Designing a minibinder for a dual specificity protein phosphatase

A phosphatase's catalytic site is built to hold a small, charged phosphate group, while the surface around it mixes acidic, polar and hydrophobic side chains. Here an 85-residue minibinder has to match that patchwork with ordinary amino acids. Its target is a dual specificity protein phosphatase from a jawed vertebrate. All structures are computer models, and every effect on binding is predicted from them rather than measured.

Target sequence: MPRGLSCLASPEGAEGRYETPPASELQRLMWTKKGTSNHLDEVHPGIYIGDMYAAKDKRTLQAHRITHVLNAADGKFNVNTGPSFYRDTTITYHGVEAFDMPSFDLSPFFYPAANFIKSALSSPTGKVFVHCAMGLSRSSTLVLAYLMIHENMTLVDAIKAVGANRNICPNNGFLEQLRALDTKLHCQGLSRSFNGRT

Starting binder: MAEIRIEATETEATITVGDEVRTIDITHVSASDLEGQVRILAFKHGRDFDVVVRTPRGTVRARVSPRAALRYDGDPTLARIFPLR

In silico complex, binder last:
Amino acid sequence: MPRGLSCLASPEGAEGRYETPPASELQRLMWTKKGTSNHLDEVHPGIYIGDMYAAKDKRTLQAHRITHVLNAADGKFNVNTGPSFYRDTTITYHGVEAFDMPSFDLSPFFYPAANFIKSALSSPTGKVFVHCAMGLSRSSTLVLAYLMIHENMTLVDAIKAVGANRNICPNNGFLEQLRALDTKLHCQGLSRSFNGRT
Amino acid sequence: MAEIRIEATETEATITVGDEVRTIDITHVSASDLEGQVRILAFKHGRDFDVVVRTPRGTVRARVSPRAALRYDGDPTLARIFPLR
Repeated sequence: MPRGLSCLASPEGAEGRYETPPASELQRLMWTKKGTSNHLDEVHPGIYIGDMYAAKDKRTLQAHRITHVLNAADGKFNVNTGPSFYRDTTITYHGVEAFDMPSFDLSPFFYPAANFIKSALSSPTGKVFVHCAMGLSRSSTLVLAYLMIHENMTLVDAIKAVGANRNICPNNGFLEQLRALDTKLHCQGLSRSFNGRT
Repeated sequence: MAEIRIEATETEATITVGDEVRTIDITHVSASDLEGQVRILAFKHGRDFDVVVRTPRGTVRARVSPRAALRYDGDPTLARIFPLR
């Protein structure tokens, strides 16, 4: 096709089908929040992203009524809190031992993390705090995956929703892993000629 | 020339951009995290910056433009220094 994909549809946003954008376009969408992000920000109803400062500040977590903590930097060589750190609280803890480098495959954790978040939100009082060291890369990646898996958002919509409330920056490897998930969930459904499915 | 200056110990970094000063805990902060912070600052201010990161393990010098990756002025790079712990 000498004209490429643009000949089948007007510029993105006309009608027809969603296609996963290139990483450079996604990067431009992420940085819409004008102010400085806080240690902890609510990025979607009942979902908070933040850093290790907020993770270790039980008073602040309790003031926000956090019921669940997902530590995307779990482990001895990371932000080593674990369930024992929260034993004196009612917080339910889930740890993911992820490393913030492009070569690390975070994708096997997308569904387990998304299911933990969904479980937290199944209660009307449930609130989940998802964190890593700085709340930029690992934690944001897992929250984006949740929004795509269980809220049925495209990666574009998920990035816009989170990026309005917190400056995030998944590393380039994580961004490519999110793009792969997006294509699987949303472009295969729209591009039925790929698999003969929705 | 406008500058983003980061002064780091093994546990804290103080980030200075013009009159703005912010101190953050960096105990387990990755190089990607710091690159992200610097790129976000350049985007927020809509301008290029010289970047200087002083740490116990050395000084990193780079340049950043809005919507672009850091361009390092040789060694060391952030990836060779961080995480500090």

Each variant is made from the baseline, the best design so far, and compared with it. All changes are in the binder.

1. Binder D33, in the first helix, rests against target M134 and lies near the like charge of target D100. Does D33N improve or worsen binding?

Prediction: It worsens it greatly and is dropped. The variant has no reliable modelled placement. Neutralizing the side chain should ease repulsion, so the loss suggests that a negative charge is worth more at this phosphate-binding pocket than it costs.

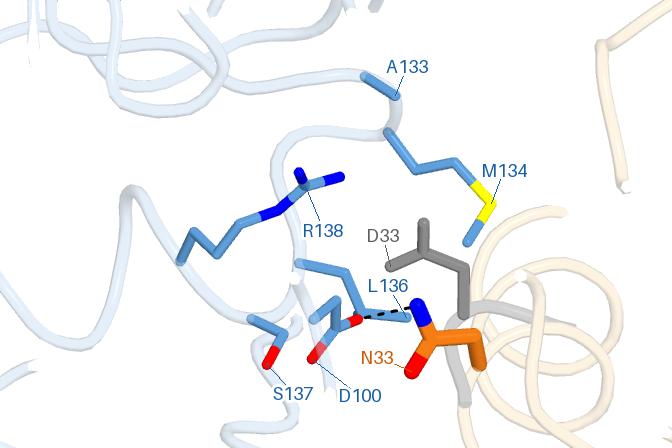
D33N, with the old side chain in gray, the new one in orange, and target residues including D100, M134 and R138 in blue. Throughout, dashed lines are the polar contacts of just the one model drawn; some don't hold up in repeat predictions, and the text doesn't count them.

2. Binder P66 sits in a loop without steady target contact. True or false: P66R binds less tightly than the baseline.

Prediction: False; it is expected to bind more tightly and becomes the baseline. The arginine makes no lasting contact either, but binder A68 now meets target W31, while binder R67 leaves target R28. Replacing the rigid proline may let the loop settle differently.

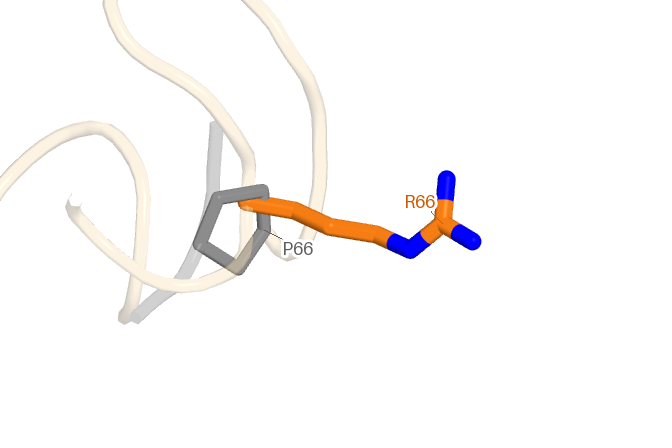
P66R, with no target residue near enough to draw.

3. In this baseline, binder D33 keeps its earlier neighbors and also forms a salt bridge with target R138. How should D33E rank?

Prediction: Above the baseline, and it is carried forward. Glutamate retains those contacts and adds a hydrogen bond to the backbone of target M134. Its extra carbon probably brings the carboxylate closer to where a phosphate would sit.

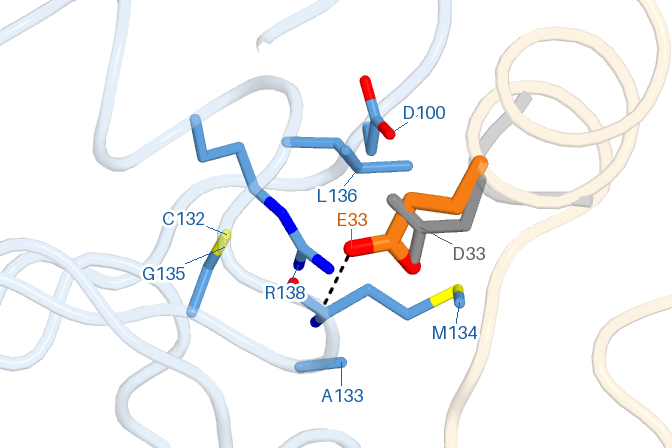
D33E among target residues including D100, C132, M134 and R138.

4. Binder P76 is a loop residue with no regular partner on the target. Does P76D help or hurt binding?

Prediction: Neither; it looks neutral, and proline stays. Aspartate finds no partner either, which may explain why its charge matters little.

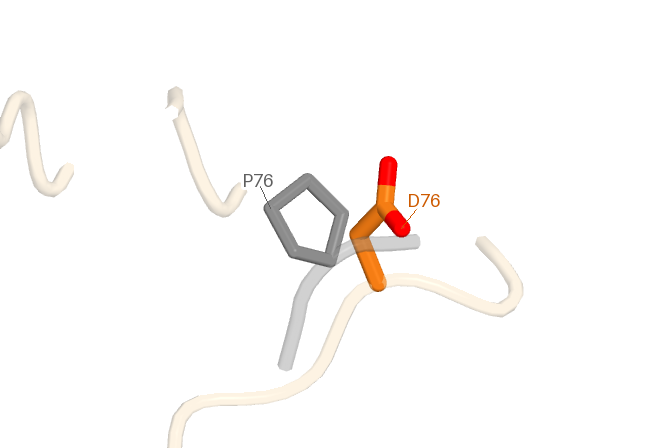
P76D, with no target residue in drawing range.

5. Binder I24, in the third strand, grazes target M134, while binder D50 and R54, in the fourth, make no steady contact. True or false: I24L+D50E+R54Q weakens binding.

Prediction: True, modelled binding is far weaker, and the set is discarded. Binder L24 brushes target Y53 and M134, and the other two positions remain out of contact. The binder shifts, losing the packing of its S30 against target D100 and its A68 against target W31. That shift may explain the loss, but no single change can be blamed.

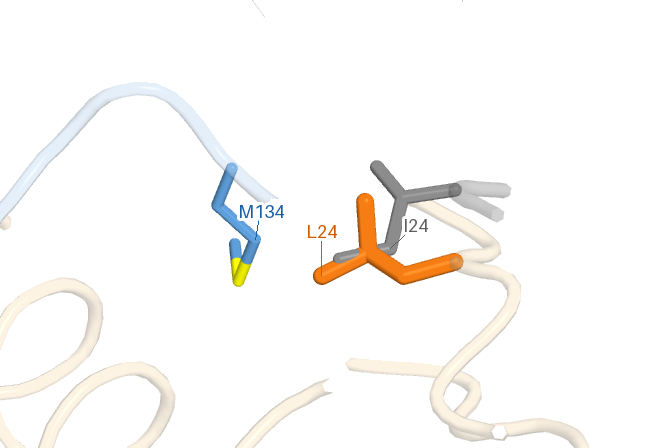
I24L beside target M134.

6. Binder D25, also in the third strand, lightly touches target M52. Where does D25T rank against the baseline?

Prediction: Far below it, so aspartate stays. No dependable bound arrangement emerges. Threonine removes a charge and branches near the backbone, but the light original contact does not explain so large a loss.

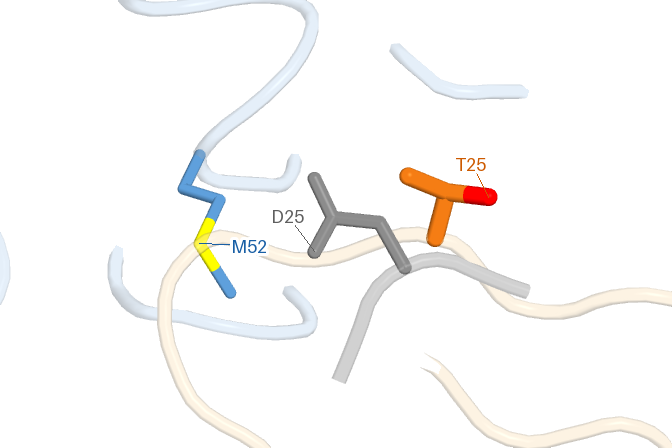
D25T overlaid on the earlier design's pose, beside target M52.

7. Binder G36, in the first helix, just reaches target C169. Does G36W improve or worsen binding?

Prediction: It worsens it sharply, and glycine is retained. The variant cannot be placed on the target with confidence. The helix probably lies too close to the surface here to admit a bulky indole ring.

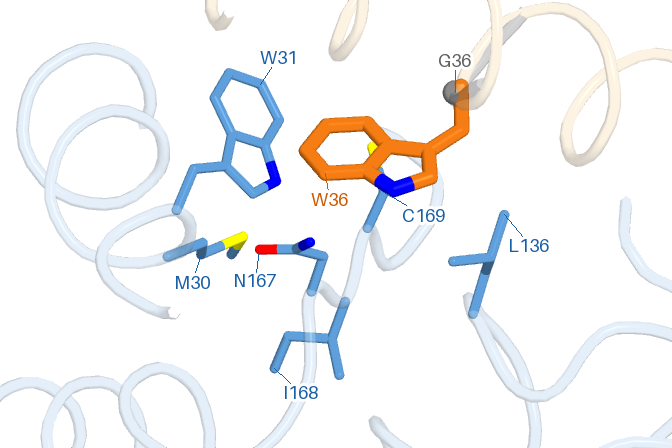
G36W overlaid on the earlier design's pose, with target residues including W31, L136 and C169.

8. Binder S32, in the same helix, skims target D100, M101, P102 and N171. True or false: S32T binds less tightly than the baseline.

Prediction: True, computed binding is weaker, and serine stays. Threonine hydrogen-bonds to the side chain and backbone of target D100 and leans on target N171, so the contacts do not explain the decline. Its poor suitability for helices may contribute.

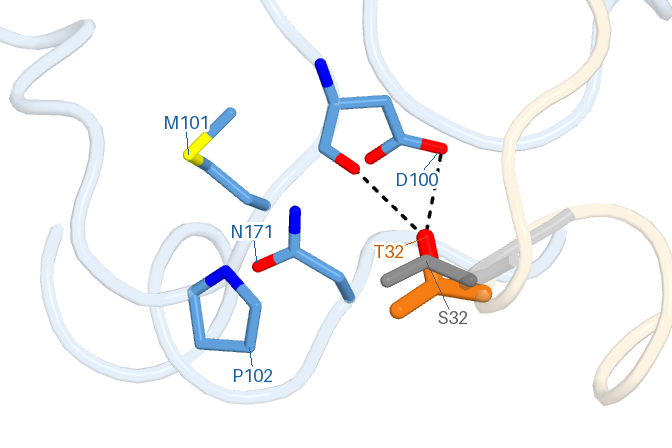
S32T with target D100, M101, P102 and N171.

9. Further along that helix, binder I40 lies against target W31 and N167. Binder K44 also touches target W31 and hydrogen-bonds to target N167 and the K33 backbone, while binder loop residue T77 has no steady contact. How should I40L+K44R+T77G rank?

Prediction: Far below the baseline, and none of the changes is kept. Binder L40 retains only target N167, binder R44 turns to target G35 and T36, and binder G77 stays unengaged. Losing the tryptophan packing and the lysine's hydrogen bonds is a plausible cause, though the three effects cannot be separated.

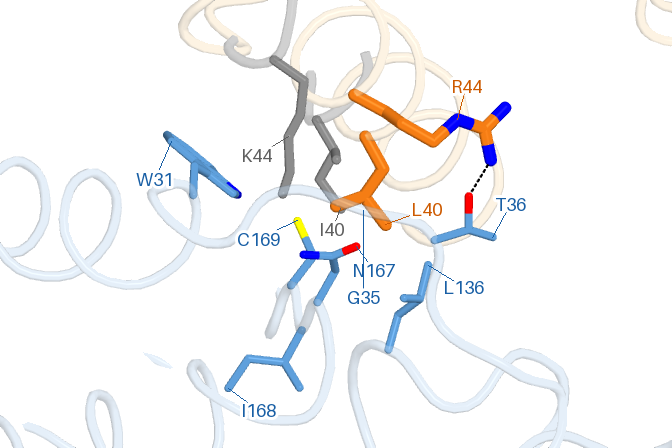
I40L+K44R with target residues including W31, G35, T36 and N167.

10. Binder R22, in the third strand, grazes target T36, binder E33 engages target M134 and R138, and binder R66 has no lasting contact. Does R22E+E33D+R66P strengthen or weaken binding?

Prediction: Modelled binding weakens greatly, and the baseline stands. Binder E22 has no steady partner, binder D33 keeps the salt bridge but lacks the bond to the target M134 backbone, and binder A68 leaves target W31. Undoing two earlier gains probably contributes, while the share of R22E is unknown.

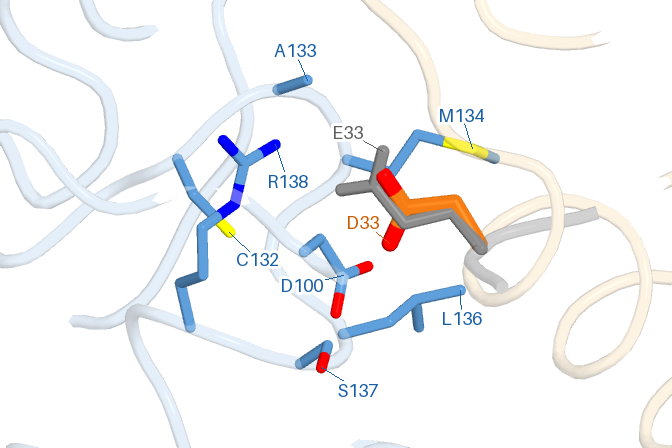
E33D among target residues including D100, M134 and R138.

11. Binder I24 brushes target M134, and binder loop residues R67 and L84 lack steady contacts. True or false: I24L+R67D+L84A loosens binding.

Prediction: False; binding is expected to tighten, and all three changes join the baseline. Binder L24 still only brushes target M134, and binder D67 is unengaged. However, binder A84 settles against target M101, binder H28 meets target M52, and the backbones of binder R85 and target D100 form a hydrogen bond. The smaller alanine may let the tail approach, but no variant isolates its effect.

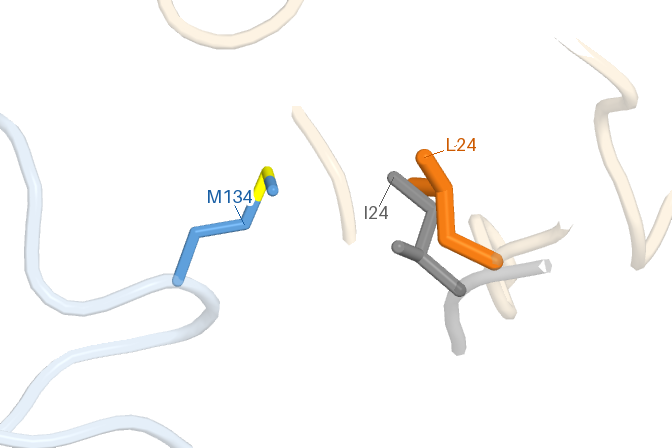
I24L next to target M134.

12. Binder T77 still makes no regular contact from its loop. Where should T77S be ranked?

Prediction: Level with the baseline, which is unchanged. Serine is equally unengaged, so the lost methyl group seems unimportant.

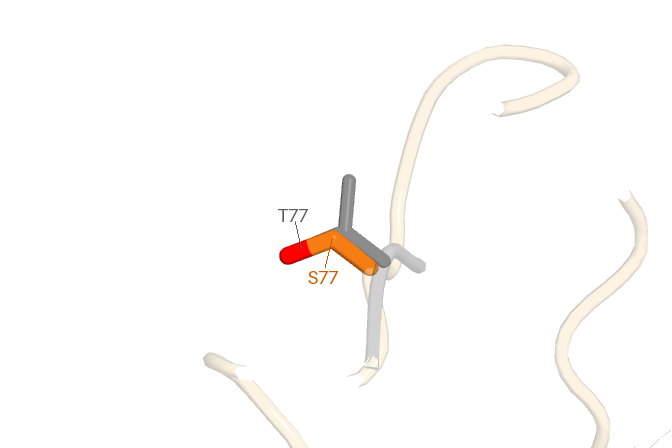
T77S, with no target residue close enough to show.

13. Binder R85, the last residue, bonds backbone to backbone with target D100. Does R85Y improve or worsen binding?

Prediction: Neither; it looks about equal, and arginine stays. Tyrosine keeps that bond, touches target N78 and adds a hydrogen bond from its backbone to target R138. The shared backbone contact may matter more than either side chain.

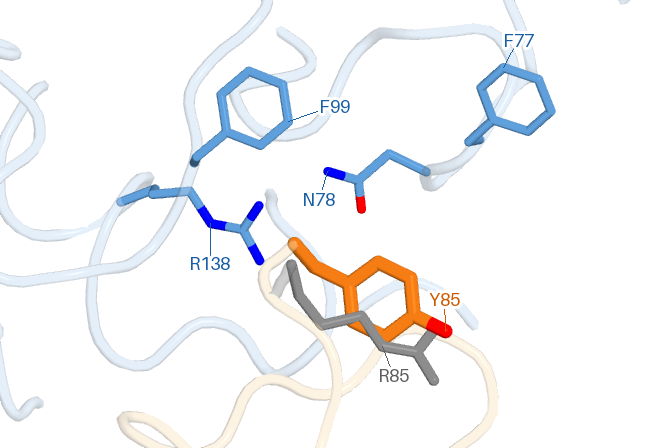
R85Y with target F77, N78, F99 and R138.

14. Binder S30, in the loop before the first helix, sits against target D100 and hydrogen-bonds to it. True or false: S30K binds less tightly than the baseline.

Prediction: True, computed binding is much weaker, and the change is rejected. No convincing complex forms in the model. Although lysine offers an opposite charge, it is probably too long to replace serine's close hydrogen bond.

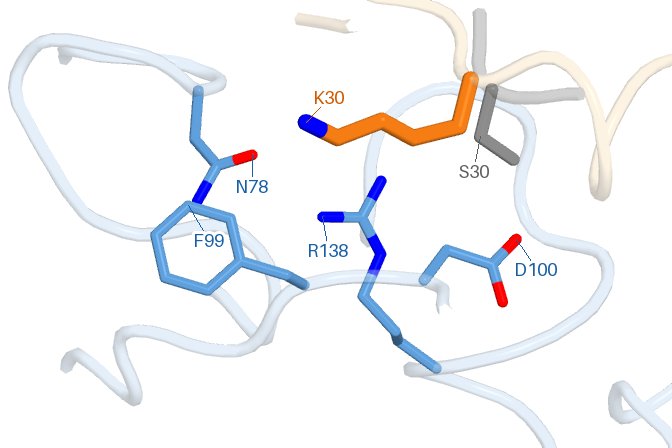
S30K with target N78, F99, D100 and R138.

15. Binder R39, in the first helix, hydrogen-bonds to target Q27. How should R39Q rank?

Prediction: Below the baseline, so arginine remains. Glutamine only skims target Q27, W31 and C169, and binder E33 loses its packing against target L136. The shorter side chain probably cannot reach far enough to keep the hydrogen bond.

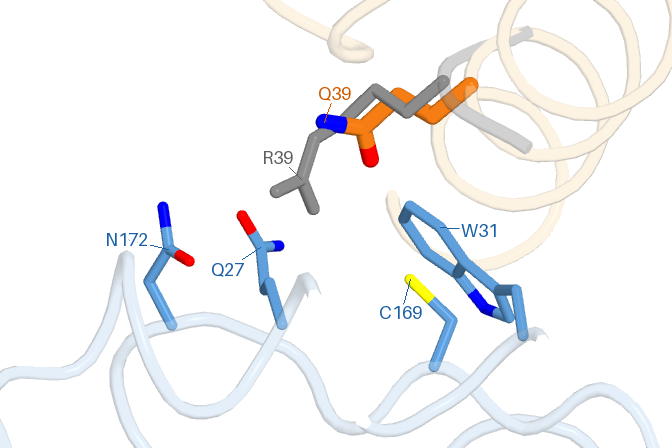
R39Q with target Q27, W31, C169 and N172.

The best design is variant 11, which carries I24L+D33E+P66R+R67D+L84A. Its predicted binding is far better than the starting binder's, and its interface is modelled with confidence.

Final binder: MAEIRIEATETEATITVGDEVRTLDITHVSASELEGQVRILAFKHGRDFDVVVRTPRGTVRARVSRDAALRYDGDPTLARIFPAR

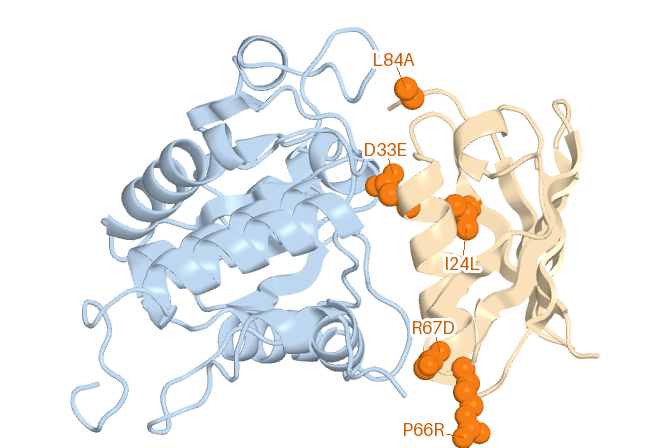
The final complex, with the target in pale blue, the binder in pale orange, and side chains that differ from the start as orange spheres.

What does this target want from a binder?

The predictions favor an acid at binder position 33, even with target D100 nearby. Glutamate, which reaches the backbone of target M134, does better than aspartate, and neutral asparagine does far worse. Around it, binder V29 and Q37 cover target M134, while binder D25 and H28 meet target Y53 and M52. Small residues are preferred close by: serine over lysine at binder position 30, serine over threonine at 32, and glycine over tryptophan at 36.

A second patch centers on target W31, surrounded by the nonpolar parts of binder I40, F43, K44 and A68. The long side chains of binder R39 and K44 add hydrogen bonds at its edges. The favored design also lays its tail against target D100 and M101, with a small alanine at binder position 84.

The changes tried alone at binder positions 76, 77 and 85 look neutral. The predictions argue against removing the charge at 33, crowding the small residues, replacing binder D25 with threonine or R39 with glutamine, and giving up contacts around target W31.